User: One tyrosine on this target, a helix-turn-helix domain-containing protein from Actinomycetes, is surrounded by antibody side chains. How does the starting Fv hold that site?
Target: MAYRHRPKYDDSVTDRLIGARAQYDREVAEHEERVAKTRRDWSAELASAIESGMSYEEIVQLVNVSHSSVARAMREFRKNAPTN
Starting Fv: VH: DVQLQESGPSLVKPSQTLSLTCSVTGDFIRRSAWSWIRKFPGNRLEYMGYVNYDGSTYYNPSLKSRISITRDTSKNQYYLDLNSVTTEDTATYYCANILLDYWGQGTLVTVSA VL: DIVLTQSPATLSVTPGNSVSLSCRASQSVYEFLHWYQQKSHESPRLLIKFADELESGIPSRFSGSGSGTDFTLSINSVETEDFGMYFCQQRWTYPLTFGGGTKLEIK

Folding the sequences together gives this model.
């Protein structure tokens, strides 16, 4: 095949690079959605435990997580809750 | 919105049982836990306990075995019984949800001979 | 039980001035400290959650800070409707406990 503009790189190299980035972006987006769902599910279970009368101390001890992690999860849940 | 309202006698004699009702509207009590709190003369607040969605309870150890919190989900009401009262149990009694962000207006109960 | 000690017991202020109310816990309650306002003949009203998170509908002149054992409620430019009792409350462990309160009154 004759070159008309003398490309610096083979099309197979550039096509693979474009494809690799597209797959990278897709997989990162899917991972981020799975993490977001897991975070929402954890926060909902935490809220349910508090509403069932568990103390924050009991939760921290039961699931062996930091107090700041519990506080952050509760703040995130309340942000996503309906205003009424 | 959730609304809570206390009702019951305002005067109780020493050694008797103090009995109060909390009526809840705007939510079903079977879905959460519900609390009693009291405020003594001099503005000291004391968390008394809660009744849970399954009927299980928590009671402040300061009240020992004198306290009972029960519920009737068909009436959407829960109850406080405090046995063997003394004048030191004179207080304003509040019902509230477990998160303490919805409170009743409070009812003053005086324990006096 | 975790004892919450509030100071001062009474705070007199001219409307328009700013104030700070103190709450000290007998042991760490981490961030699980809330603030309530109670005006005469009313039930307690939640102001601040988790030491520093303003409850929905509460004016922005209210703010909270602190963690562990030492907490502060601040009111920037006090208004006449702000006078009343202020209580801190911990939810780290049962029994839930309240501070003894600070009365905010007009000077």
């Amino acid at each position: 095949m004759a070159y008309r503009h003398r490309p610096k790189y083979d099309d197979s190299v550039t096509d693979r690079l474009i494809g690799a980035r597209a797959q990278y972006d897709r997989e990162v987006a899917e991972h981020e959605e799975r993490v977001a769902k897991t975070r929402r599910d954890w926060s909902a279970e935490l809220a349910s435990a508090i509403e069932s009368g568990m103390s924050y101390e009991e939760i921290v001890q039961l699931v062996n997580v930091s107090h700041s992690s519990v506080a952050r999860a509760m703040r995130e849940f309340r942000k996503n809750a309906p205003t009424n | 919105d959730v609304q809570l309202q206390e009702s019951g006698p305002s005067l109780v004699k020493p050694s008797q049982t103090l009995s109060l009702t909390c009526s809840v509207t705007g939510d079903f009590i079977r879905r959460s836990a519900w609390s009693w709190i009291r405020k003594f003369p001099g503005n000291r607040l004391e968390y008394m306990g809660y009744v849970n969605y399954d009927g299980s309870t928590y009671y402040n150890p300061s009240l020992k075995s004198r306290i009972s919190i029960t519920r009737d989900t068909s009436k959407n009401q829960y109850y406080l019984d405090l046995n063997s009262v003394t004048t030191e149990d004179t207080a304003t009694y509040y019902c509230a949800n477990i998160l303490l962000d919805y409170w009743g207006q409070g009812t003053l109960v005086t324990v006096s001979a | 039980d975790i004892v919450l000690t509030q100071s001062p017991a009474t705070l007199s202020v001219t409307p328009g001035n700013s104030v700070s109310l103190s709450c000290r816990a007998s042991q760490s309650v981490y961030e699980f400290l809330h603030w309530y306002q109670q005006k005469s003949h009313e039930s307690p009203r939640l102001l601040i959650k988790f030491a520093d998170e303003l409850e929905s509908g509460i004016p922005s002149r209210f703010s909270g800070s602190g963690s562990g054992t030492d907490f502060t409620l601040s009111i920037n430019s006090v208004e006449t409707e702000d006078f009343g009792m202020y209580f801190c409350q911990q939810r780290w462990t049962y029994p839930l406990t309240f501070g003894g309160g600070t009365k905010l009154e007009i000077k």

Expert: Every structure and outcome here is a model's prediction, and none is a measurement. Numbering is sequential along each chain. The tyrosine is target Y56, enclosed by light-chain F32, F50, R91 and W92. The light chain also covers the target helix carrying H67, A71 and R75, while the heavy chain meets E51, S52 and G53, where another helix turns into a loop. Each step mutates the incumbent, the best design so far.

User: What does heavy-chain Y50I + light-chain Y30G + F32L do?

Expert: Predicted affinity is far lower. Heavy-chain Y50 had hydrogen-bonded to the target's G53 backbone, light-chain Y30 lay against H67, and F32 touched Y56, H67, V70 and A71. Removing three rings probably costs packing, but the variant has no reliable pose to show how.

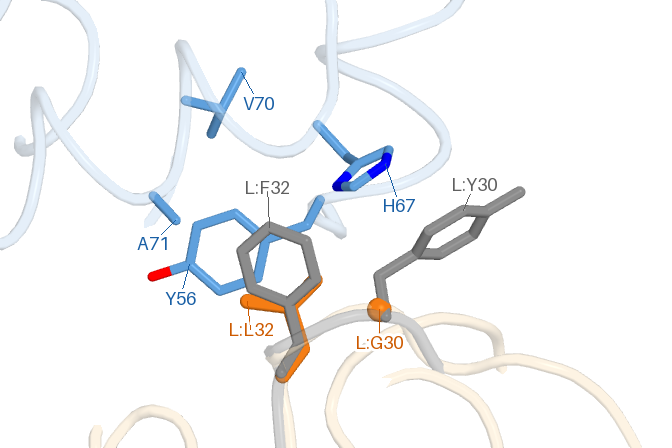
Light-chain F32L and Y30G overlaid on the earlier pose near target Y56, H67, V70 and A71, with old side chains gray, new ones orange and target residues blue. Dashes in these pictures mark polar contacts in a single prediction; some don't hold up in repeat predictions, and the text doesn't count them.

User: And heavy-chain L99N + light-chain Y30H + R91A?

Expert: Predicted binding is greatly reduced. Heavy-chain L99 had grazed target I50, E51 and R78, while light-chain Y30 and R91 rested on H67 and Y56. The variant cannot be placed confidently, so the cause stays open.

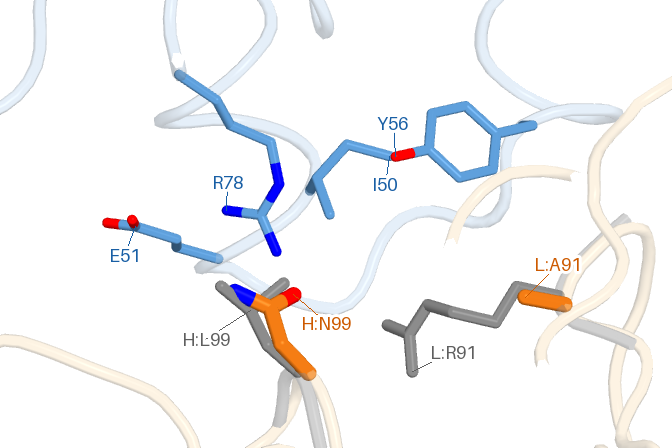
Light-chain R91A and heavy-chain L99N overlaid on the earlier pose near target I50, E51, Y56 and R78.

User: What about heavy-chain S32I alone?

Expert: Predicted affinity is higher, making this the incumbent. In CDR-H1, serine scarcely reached target E51, whereas isoleucine packs against it, and neighbouring heavy-chain R31 gains a salt bridge to it. The larger hydrophobic side chain may cover the glutamate's carbon stem while leaving its charge accessible.

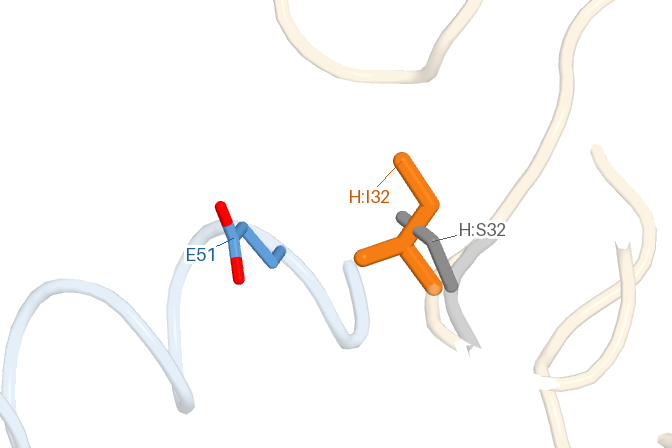
Heavy-chain S32I beside target E51.

User: How does heavy-chain N52D + light-chain Y94T fare?

Expert: It has much lower predicted affinity. Aspartate still touches target S52 but loses asparagine's hydrogen bond to its backbone. Threonine only brushes S55, where tyrosine had packed on G53 and S55 and bonded to the G53 backbone. Thinner coverage of this turn, or added negative charge near target E51, could be responsible.

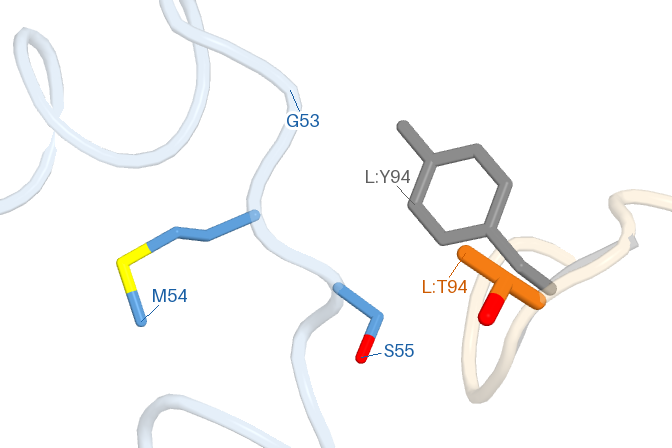
Light-chain Y94T with target G53, M54 and S55.

User: Take heavy-chain I32T + light-chain F32V.

Expert: Predicted binding is reduced. Threonine still packs against target E51, but valine keeps only Y56 of the phenylalanine's four partners. Although light-chain F50 picks up A71, the missing ring is the likelier cause, as it had spanned two helices.

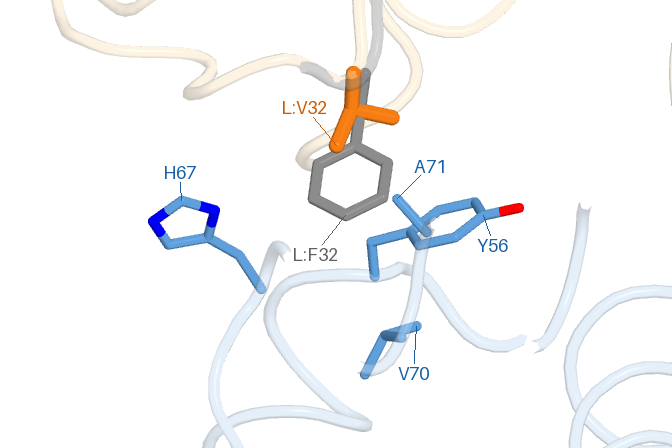
Light-chain F32V with target Y56, H67, V70 and A71.

User: What happens with heavy-chain Y50I + light-chain R91G?

Expert: Predicted affinity is far lower, and no dependable pose emerges. Isoleucine cannot supply tyrosine's hydrogen bond to target G53, and glycine has no side chain to lay against Y56. Both variants with Y50I fare badly, though neither isolates it.

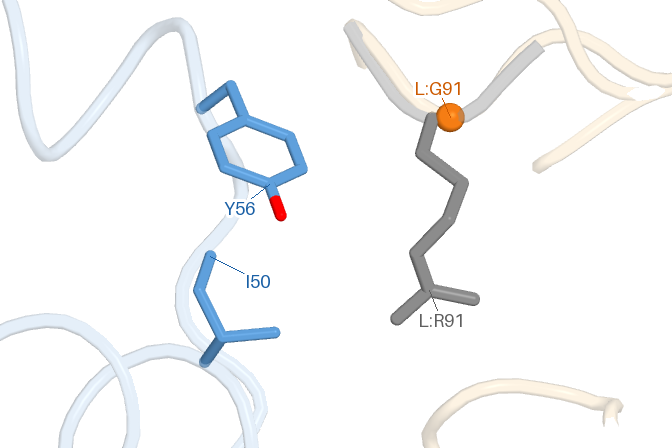
Light-chain R91G overlaid on the earlier pose near target I50 and Y56.

User: And heavy-chain I32K + light-chain T93N?

Expert: The pair has lower predicted affinity. Asparagine preserves threonine's hydrogen bond and packing with target E57. Lysine, despite its complementary charge, hardly touches E51, and both the heavy-chain R31 salt bridge and A33 backbone bond to E51 disappear. That suggests position 32 helps through fit more than charge.

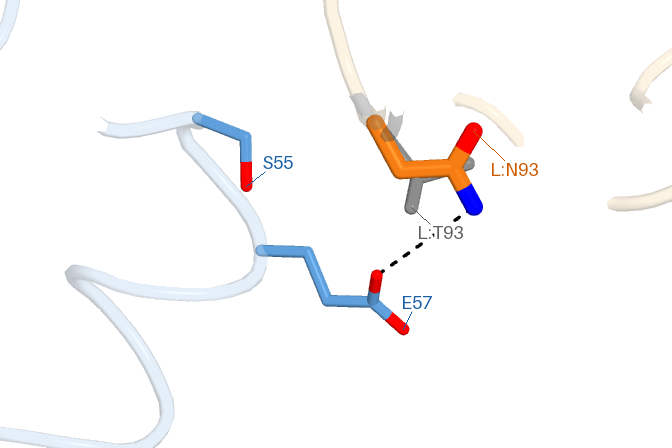
Light-chain T93N with target S55 and E57.

User: What does heavy-chain L99F give?

Expert: Predicted binding is reduced. In CDR-H3, phenylalanine packs against target I50 and E51, which leucine only skimmed, while light-chain K49 loses its packing with R78. The contacts don't clearly explain the result; the ring may be too bulky here.

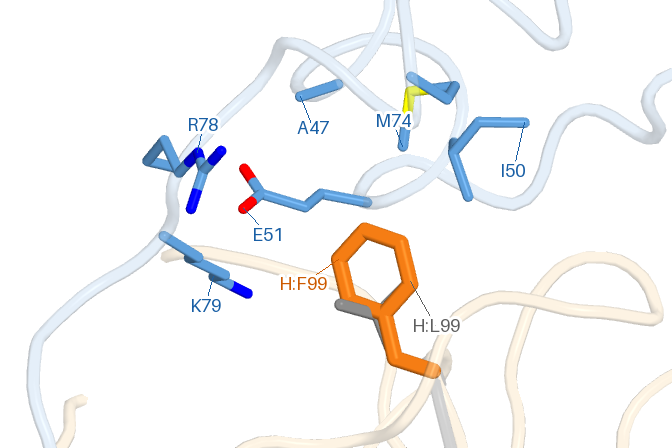
Heavy-chain L99F with target A47, I50, E51, M74, R78 and K79.

User: How about heavy-chain L99T + light-chain E53V?

Expert: Predicted binding is improved, and both mutations join the incumbent. Threonine touches the target as lightly as leucine did. In CDR-L2, valine keeps glutamate's packing on target R75 but gives up its salt bridge. Light-chain E31 now meets R75, and light-chain K49 no longer sits near the like-charged R78. Less repulsion might help, but neither mutation can be credited separately.

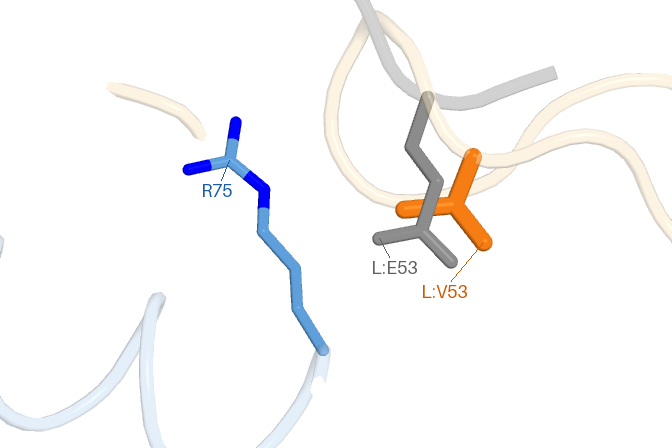
Light-chain E53V beside target R75.

User: What of heavy-chain N52R + light-chain V53F + R91A?

Expert: Predicted binding is essentially unchanged, so the incumbent stays. Arginine keeps the backbone bond to target S52, and alanine still touches Y56. Phenylalanine extends valine's contact from R75 to R78 and K79, and heavy-chain D101 pairs with R78. Losses may offset this: heavy-chain R31 releases E51, heavy-chain Y53 leaves S52, and light-chain K49 returns near R78.

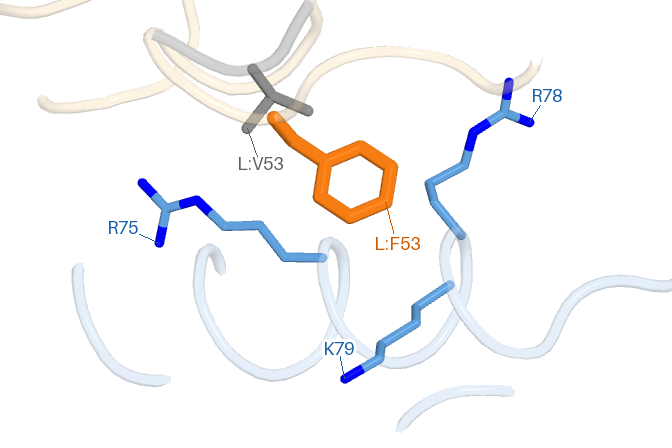
Light-chain V53F with target R75, R78 and K79.

User: And heavy-chain Y53Q + light-chain V53F + R91A?

Expert: Predicted affinity is higher, and all three are carried forward. Glutamine adds a hydrogen bond to target S52, which tyrosine merely packed against. Phenylalanine again lies along R75, R78 and K79, alanine retains Y56, and heavy-chain D101 and light-chain E55 both form salt bridges with R78. Heavy-chain N52 and light-chain Y94 lose their bonds to the target backbone, so those seem dispensable. The light-chain mutations match the previous step, which points to Y53Q suiting this combination better than N52R.

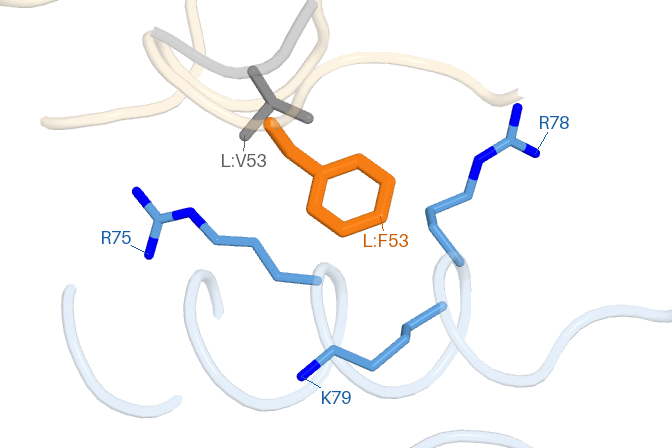
Light-chain V53F alongside target R75, R78 and K79.

User: What does light-chain D52Y + F53W + Y94L do?

Expert: It lowers predicted affinity. Tyrosine trades aspartate's salt bridge with target R75 for a hydrogen bond and packing, tryptophan misses R78, and leucine only grazes S55, where Y94 had packed. Light-chain F50 and W92 also lose backbone bonds to R75 and Y56, so the cost may be shared.

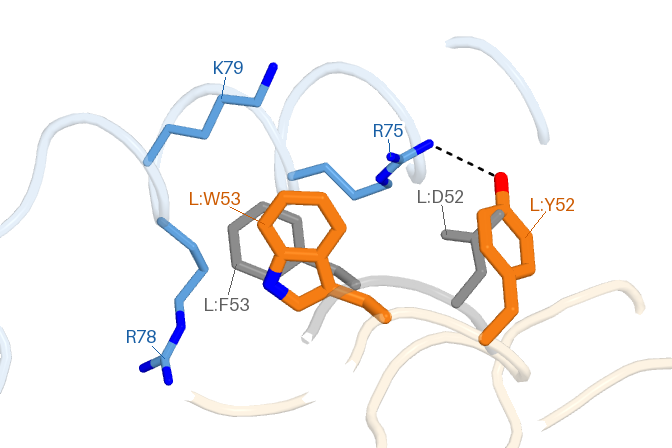
Light-chain F53W and D52Y with target R75, R78 and K79.

User: And light-chain Y30F?

Expert: Predicted binding is about the same, and the incumbent keeps its tyrosine. Either ring rests against target H67, suggesting the hydroxyl adds little.

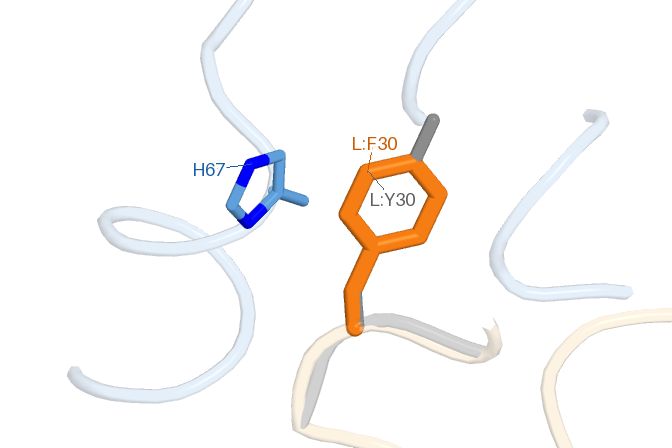
Light-chain Y30F beside target H67.

User: How does heavy-chain R31M + D101E + light-chain F53W fare?

Expert: Predicted affinity is lower. Glutamate maintains the salt bridge to target R78, but uncharged methionine cannot replace arginine's bridge to E51, and tryptophan again misses R78. Heavy-chain A33 loses its bond to E51 and Q53 leaves S52, so a looser hold on that helix end is plausible.

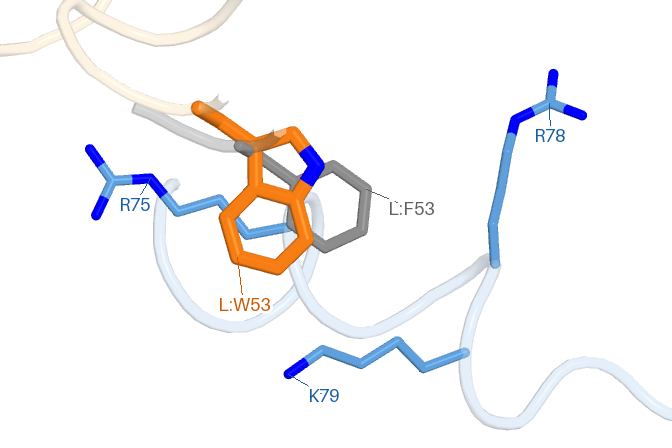
Light-chain F53W with target R75, R78 and K79.

User: Consider heavy-chain I32Y + I98L + light-chain F53Y.

Expert: Predicted binding is reduced. Leucine keeps target E51 and adds G53, while the light-chain tyrosine retains phenylalanine's partners and bonds to the K79 backbone. The heavy-chain tyrosine, however, makes no stable contact, and R31 and A33 lose their links to E51. As with I32K, replacing isoleucine probably unsettles that loop.

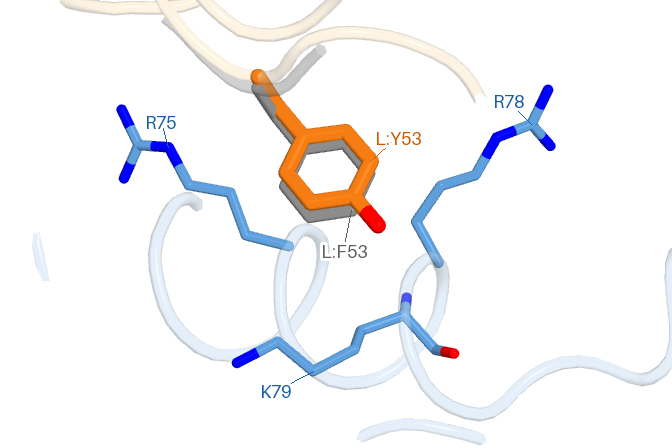
Light-chain F53Y with target R75, R78 and K79.

User: What about heavy-chain Y50R + light-chain A91V?

Expert: Predicted affinity comes out lower. Arginine reproduces tyrosine's contacts with target G53, and valine touches Y56 as alanine did. Light-chain W92 loses its backbone bond to Y56, perhaps nudged by the branched neighbour, but otherwise the contacts explain little.

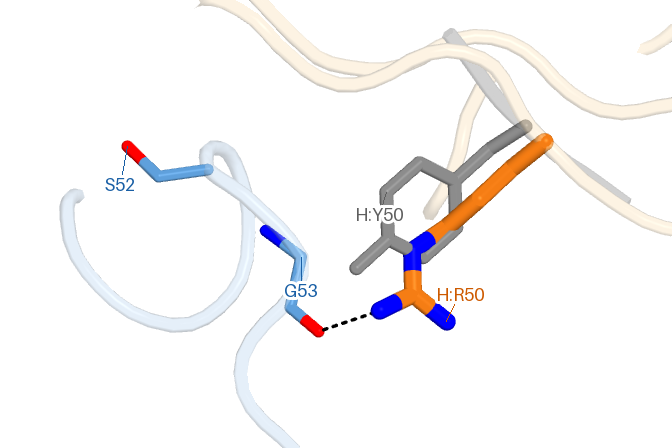
Heavy-chain Y50R with target S52 and G53.

User: And heavy-chain Q53Y + light-chain F53Q + A91Y?

Expert: Here predicted binding is reduced. The heavy-chain tyrosine forfeits glutamine's hydrogen bond to target S52. The light-chain glutamine bonds to R78 and the R75 backbone but loses K79, and Y91 reaches I50 as well as Y56. Heavy-chain D101 also loses its bridge to R78. The new contacts apparently fail to compensate, though no single cause is isolated.

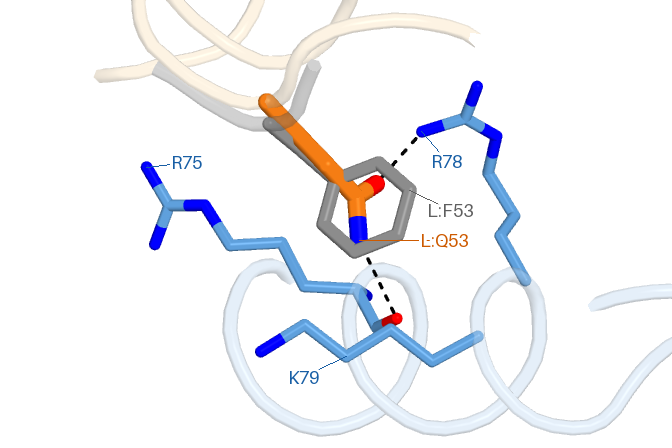
Light-chain F53Q with target R75, R78 and K79.

User: What does light-chain F53D do?

Expert: Predicted binding is roughly unchanged, leaving the incumbent in place. Aspartate keeps target R75, loses K79 and forms a salt bridge with R78, while heavy-chain D101 loses its own. This basic patch seems to accept either a ring along its side chains or an opposite charge.

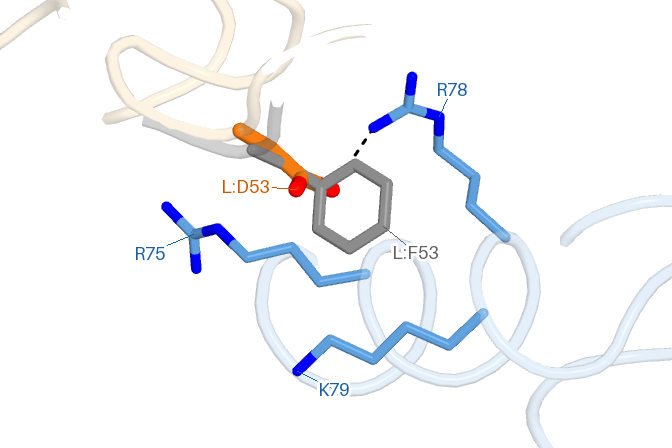
Light-chain F53D with target R75, R78 and K79.

User: Which design is best overall?

Expert: The one with heavy-chain S32I + Y53Q + L99T and light-chain E53F + R91A. Its predicted affinity is far higher than the starting design's, and its modelled interface is moderately confident.
Final Fv: VH: DVQLQESGPSLVKPSQTLSLTCSVTGDFIRRIAWSWIRKFPGNRLEYMGYVNQDGSTYYNPSLKSRISITRDTSKNQYYLDLNSVTTEDTATYYCANITLDYWGQGTLVTVSA VL: DIVLTQSPATLSVTPGNSVSLSCRASQSVYEFLHWYQQKSHESPRLLIKFADFLESGIPSRFSGSGSGTDFTLSINSVETEDFGMYFCQQAWTYPLTFGGGTKLEIK

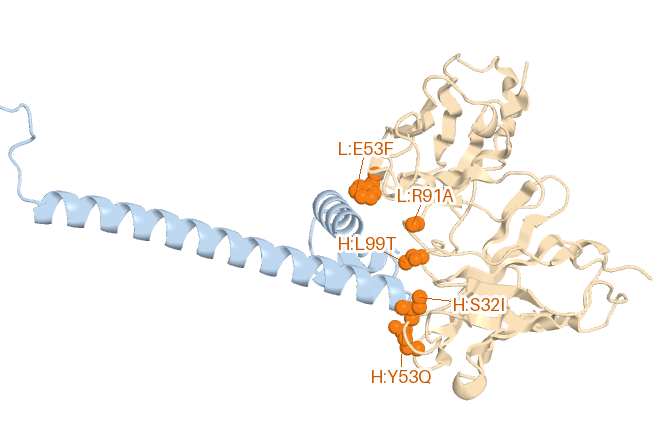
The final complex, target pale blue and binder pale orange, with side chains that differ from the start as orange spheres.

User: What does this target want from a binder?

Expert: The predictions favor aromatic cover around target Y56 and H67. Light-chain F32, F50 and W92 supply it throughout the incumbents, with either tyrosine or phenylalanine at light-chain 30, while alanine suffices at 91. At target E51, they favor isoleucine at heavy-chain 32 beside the positive R31. The S52 to S55 turn suits a hydrogen-bonding glutamine at heavy-chain 53 and tyrosines at heavy-chain 50 and light-chain 94. For target R75, R78 and K79, they favor nearby acids, such as light-chain D52, with phenylalanine or aspartate at light-chain 53.

The clearest thing to avoid is phenylalanine at heavy-chain 99. On evidence from combined mutations only, the predictions also disfavor shrinking light-chain F32, replacing heavy-chain I32 or Y50 or light-chain Y94, and tryptophan at light-chain 53.